Substitutions in a minibinder designed against adenylyl-sulfate kinase

The target was a bacterial adenylyl-sulfate kinase.

Target sequence: MIIWLIGLSGAGKSTVGRIVAERLRQNCRNLVYLDGDDLREVWGDSPGHTIEGRALNAQRISHLCHLLDSQGIHAVTAILSIFPEWQAWNRAYFSRYFEIYFDVPLETVEARDPKGIYAAARAGREKNVVGIDIPFTPPLNADLILQPPEVLEPVDAIANRILDALPSLEMAE

Starting binder sequence: RKITNEELVKQMNLESDEDMQKVMKMIIKMEFKVMKSDIDPEIKEKTRKGLLEIYDLVMKKYIKKKKEEKQ

Modelled complex:
Amino acid sequence: MIIWLIGLSGAGKSTVGRIVAERLRQNCRNLVYLDGDDLREVWGDSPGHTIEGRALNAQRISHLCHLLDSQGIHAVTAILSIFPEWQAWNRAYFSRYFEIYFDVPLETVEARDPKGIYAAARAGREKNVVGIDIPFTPPLNADLILQPPEVLEPVDAIANRILDALPSLEMAE
Amino acid sequence: RKITNEELVKQMNLESDEDMQKVMKMIIKMEFKVMKSDIDPEIKEKTRKGLLEIYDLVMKKYIKKKKEEKQ
């Protein structure tokens, strides 16, 4: 199963995703966690990526996740996803796909700004920031939507909500 | 749905040297994540072989492009 956490940078996807992956791994060894922070030097979650470059990266990540899925490896991914065509491709090509939308308001992620990305974009020091110069398109077919106030709860509580909503990682034969 | 590794590489739309190098680095990082995990050894090895097949297809495309640029 491929589990994809979707939302703006600063929404808490990586922090929650790591907790979810660690708890799932207690009962399932064939699981990896993926985010842009782990792979920054390769493809990065950097604000300098154009929308065209982000679309190519979205395609490449979806294809590599398909390989993992085909081998029976589960993945929790918090890599930024903004392209409906790749979200639809994931749902069509993965054996099981569970999509979680972190509906955190732009104002809230700007106030958090853990990487300083929104402040730099507002000051004109950065371009191609999703939510500022690149539109964020909410996923319309997410399997779980986390909205305020739930999406603003402590990270352990959010992780528990996700774990309660997830189907079993065991595959039907 | 199932898709072959050859078809995956075609769909990656790899036109520039930077794109090909980036995908090869993505594959190396993915392999490292899989091999460092406690995933079942048989599944690790099968997955490593699949990732190396994609890597080799991208590398062949890169080498072909470089030969054509020298001509």

Every structure and effect described here was predicted by computation, and none rests on a binding measurement.

The first trial, I39Y, was predicted to be very harmful relative to the starting design, which served as the initial baseline. Binder Ile39, in the loop between the second and third helices, had rested against target Asn30 and Ile73. With tyrosine there, the complex could not be modelled reliably, so the new contacts were unknown. The larger ring may have been too bulky for the site.

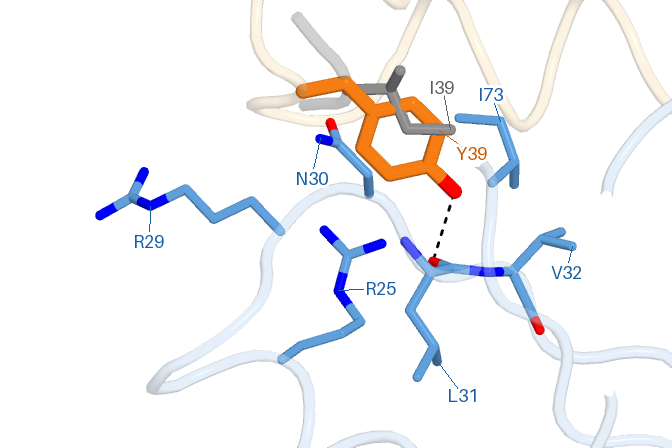
I39Y near target Asn30 and Ile73, with the old side chain in gray, the new one in orange and target residues in blue. Throughout, dashed lines are the polar contacts of just the one model drawn; some don't hold up in repeat predictions, and the text doesn't count them.

With T47Y, predicted affinity decreased sharply. Thr47, on the binder's third helix, had lain against target Gln71 and Ile73, and the variant had no dependable placement on the target. A small side chain lets a helix approach closely, and tyrosine plausibly prevented that.

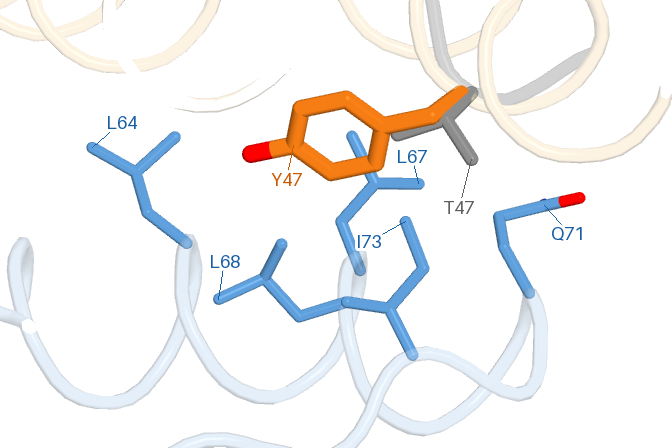
T47Y with target Leu67, Gln71 and Ile73.

D40L ranked lower than the baseline. Binder Asp40, a loop residue, had hydrogen-bonded to target Asn30 through both its backbone and its side chain. Leucine's side chain cannot form hydrogen bonds, which may explain the loss, although the resulting complex was too uncertain to inspect.

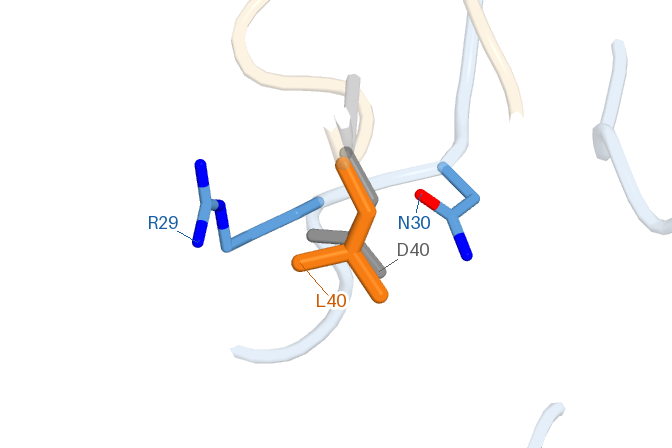
D40L beside target Arg29 and Asn30.

K46L was predicted to destabilize the complex severely. Lys46, on the binder's third helix, had only grazed target Gln71, and the leucine variant found no convincing binding position. So light a contact did not explain so large an effect, though the position may need a long, positively charged side chain.

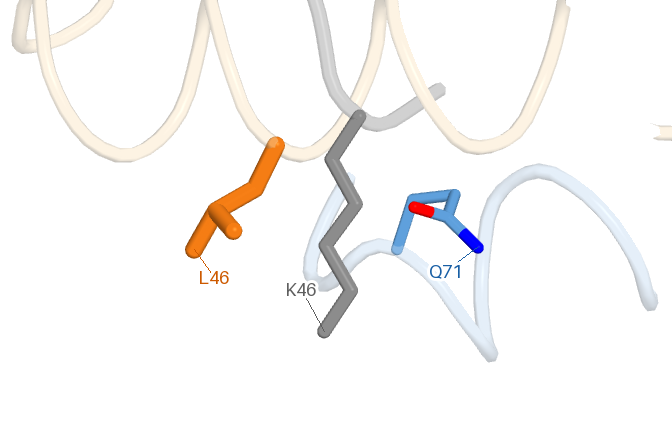
K46L next to target Gln71.

The predicted effect of K33F was negative. From the binder's second helix, Lys33 had formed a salt bridge with target Asp38 and a hydrogen bond to the backbone of target Tyr33. Phenylalanine gave up both and leaned on target Leu39. Elsewhere, binder Gln11 gained a hydrogen bond and packing with target His63, and binder Met12 reached target Leu64, but these gains apparently did not make up for the lost polar bonds.

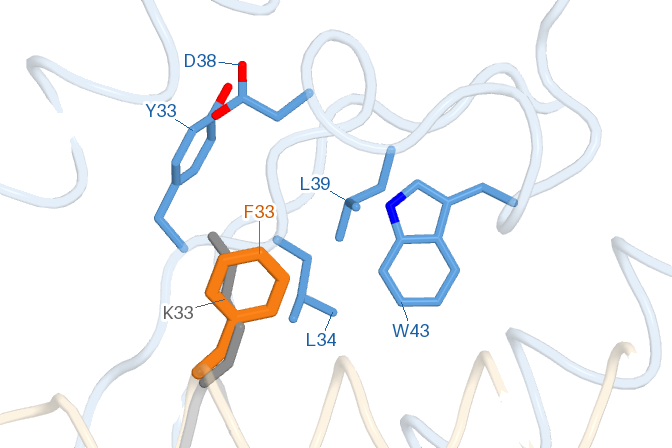
K33F with target Tyr33, Asp38 and Leu39.

D40A ranked far lower than the baseline and yielded no trustworthy model of the complex. Like leucine, alanine removed the binder side chain's ability to hydrogen-bond with target Asn30. It also offered less surface for packing, perhaps the reason it fared worse.

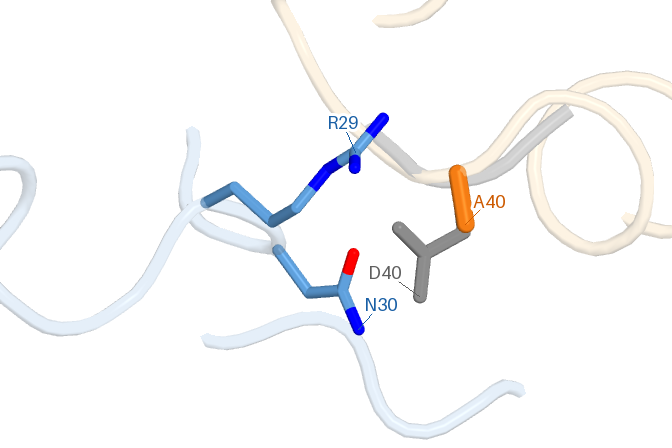
D40A beside target Arg29 and Asn30.

D40Q was predicted to be harmless but brought no clear gain, so the baseline kept aspartate. Binder Gln40 preserved the packing and the backbone and side-chain hydrogen bonds with target Asn30. Together, the variants at this position suggested that hydrogen bonding mattered more than negative charge.

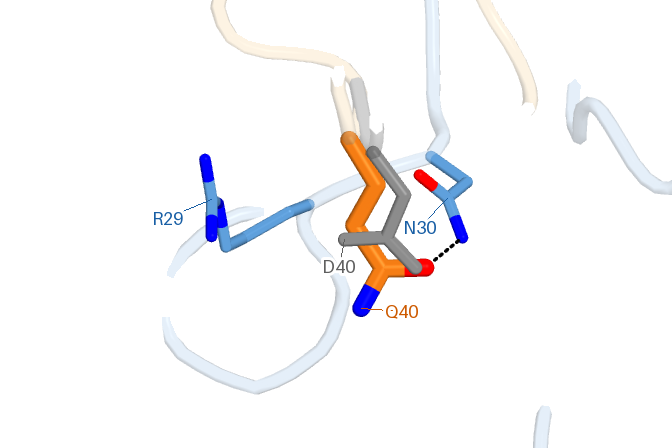
D40Q beside target Arg29 and Asn30.

I39Q caused a large decrease in predicted affinity. Where binder Ile39 had nestled against target Asn30 and Ile73, glutamine left the binding arrangement unresolved. Since both an aromatic ring and a polar amide had fared badly, the site probably favored a compact, nonpolar side chain.

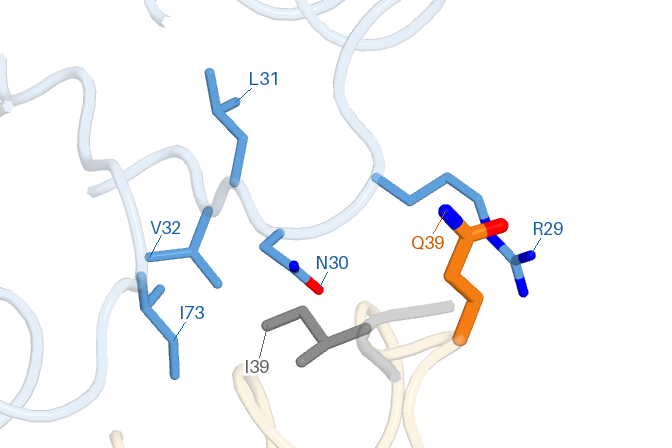
I39Q laid onto the earlier design's pose, near target Asn30 and Ile73.

For M26W, the predicted effect was strongly negative. Met26, on the binder's second helix, had fitted among target Val42, Trp43, Asn57 and Arg60. No reliable complex emerged with tryptophan. Methionine can bend to follow an irregular surface, whereas a broad, rigid ring probably could not fit the same space.

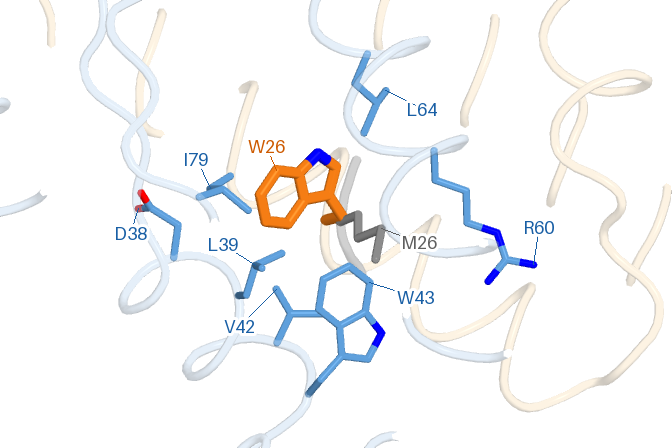
M26W among target Leu39, Val42, Trp43, Arg60 and Leu64.

S37A was predicted to be very helpful and became the new baseline. Ser37, in the loop after the binder's second helix, had made no consistent contact, while alanine brushed target Leu31 and Val32. Binder Gln11 gained a hydrogen bond and packing with target His63, and binder Met12 met target Leu64. Meanwhile, binder Lys29 left target Val42, and the backbone of binder Asp38 lost its hydrogen bond to target Arg29.

A methyl group may have suited the nonpolar neighbors better than a hydroxyl. Still, the contacts did not fully explain the size of the benefit, especially as the same distant gains had accompanied K33F.

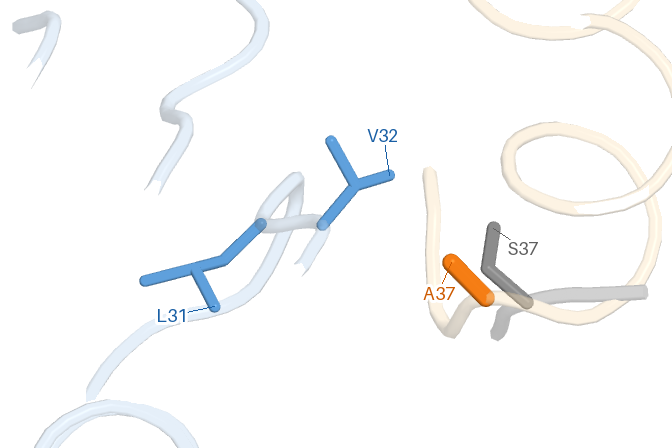
S37A near target Leu31 and Val32.

Predicted affinity increased with K46R, which was carried forward alongside S37A. In the baseline, binder Lys46 had simply lain against target Gln71. Arginine kept that contact and added hydrogen bonds to the glutamine's side chain and backbone. Its guanidinium group can donate in several directions, which likely explained the gain and was consistent with the poor showing of leucine.

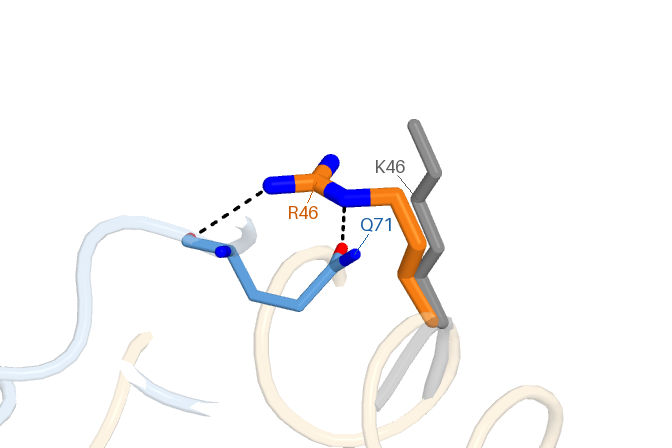
K46R next to target Gln71.

L14E was predicted to be highly harmful. Leu14, in the loop after the binder's first helix, had only skimmed target Arg60, and glutamate made no lasting contact despite carrying the opposite charge to arginine. The backbone hydrogen bonds from binder Met12 and Asn13 to target Arg60 also disappeared. Leucine may therefore have served mainly to hold the loop in shape.

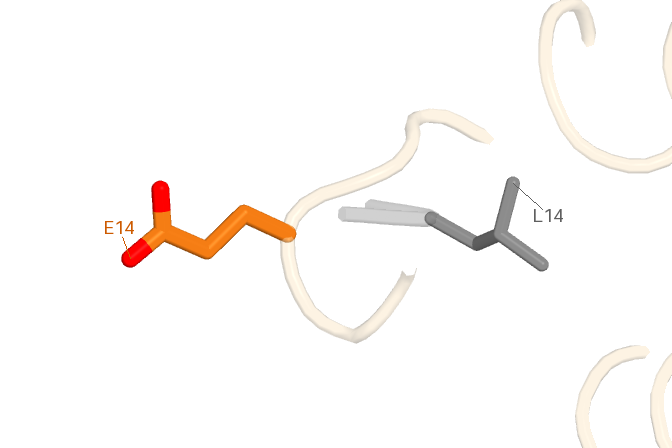
L14E, with the old binder laid onto the new pose and no target residue close enough to be drawn.

K2Y ranked below the baseline. At this position near the binder's amino terminus, lysine and tyrosine both made only glancing contact with target His66. The contacts offered no explanation for the decline.

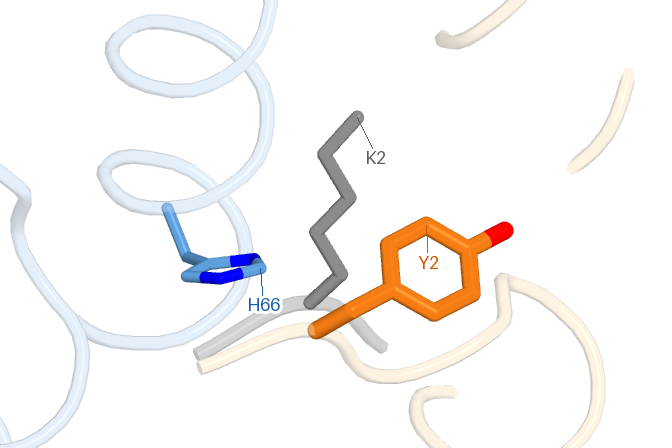
K2Y near target His66.

M26I was predicted to destabilize the complex. In the current baseline, binder Met26 touched target Val42, Trp43, Asn57, Arg60, Ile61 and Leu64. Isoleucine retained only Val42, Trp43 and Leu64, and binder Met30 also lost contact with target Leu34. The shorter, branched side chain seemed to lack the necessary reach. Taken with the tryptophan result, this suggested that shape mattered as well as hydrophobicity.

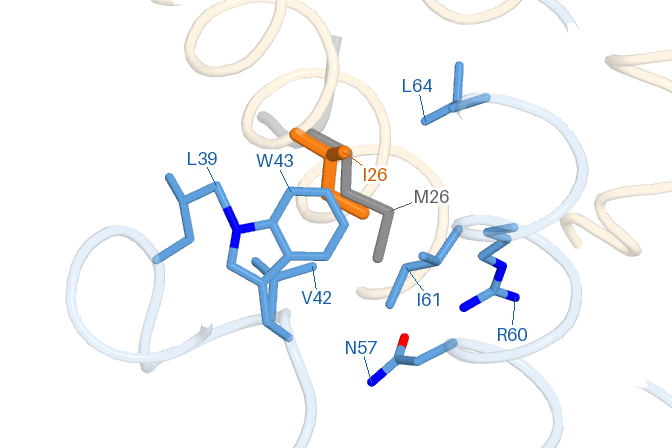
M26I among target Val42, Trp43, Asn57, Arg60, Ile61 and Leu64.

K33Y decreased predicted affinity. Binder Lys33 had been lying against target Leu34 while forming its salt bridge with target Asp38. Tyrosine kept the Leu34 contact, added target Leu39 and hydrogen-bonded to Asp38, while binder Lys29 regained target Val42. As with phenylalanine, extra packing apparently could not replace the charge pair.

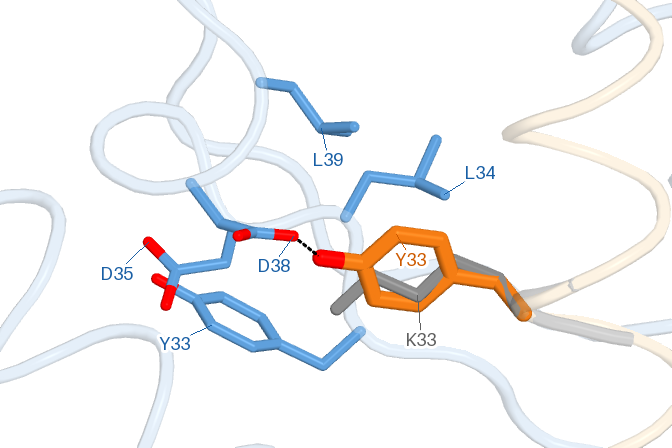
K33Y with target Leu34, Asp38 and Leu39.

G50S was predicted to stabilize the complex and joined the baseline. On the binder's third helix, serine touched target Leu67 only lightly, as glycine had. The changes lay elsewhere: binder Leu8 gained contact with target Leu67, and binder Lys22 with target Val42. Binder Gln11 moved a hydrogen bond from target His63 to target Gln59, and binder Met26 lost contact with target Asn57. Replacing a flexible glycine may have steadied the helix, though the contacts could not establish this.

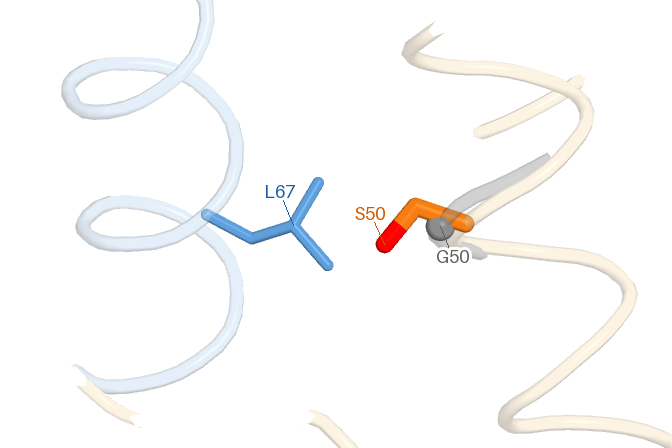
G50S near target Leu67.

The best design overall was S37A/K46R/G50S, which ranked far higher than the starting binder and had a confidently predicted interface.

Final binder sequence: RKITNEELVKQMNLESDEDMQKVMKMIIKMEFKVMKADIDPEIKERTRKSLLEIYDLVMKKYIKKKKEEKQ

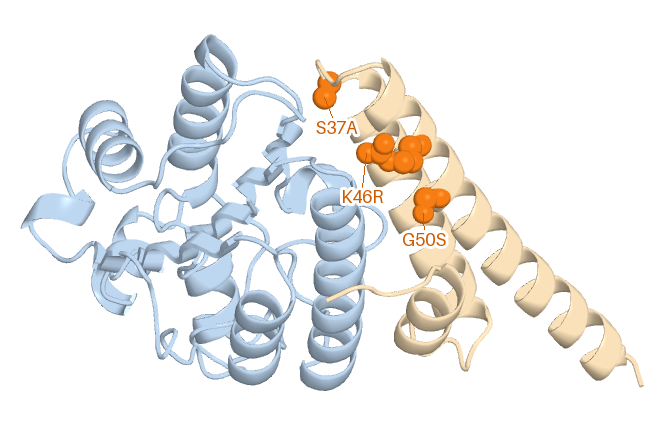
The whole final complex, with the target in pale blue, the binder in pale orange and the side chains that differ from the start as orange spheres.

For this target, the predictions favored a snug nonpolar fit supported by specific polar bonds. Binder position 26 did best with long, flexible methionine against target Val42, Arg60, Ile61 and Leu64. Around target Ile73, the preferred residues were the compact binder Ile39 and Thr47. The polar anchors were binder Lys33 for target Asp38, a hydrogen-bonding aspartate or glutamine at binder position 40 for target Asn30, and binder Arg46 for target Gln71. Binder Arg1, Ile3, Leu8, Gln11, Met12, Asp19 and Met30 also contributed contacts, but their preferences went untested.

Binder positions with little direct contact mattered too, with the predictions favoring Ala37, Ser50, Leu14 and Lys2. They argued against the aromatic replacements tried at positions 2, 26, 33, 39 and 47, against isoleucine at 26, against nonpolar side chains at 40 and 46, and against glutamine at 39 or glutamate at 14.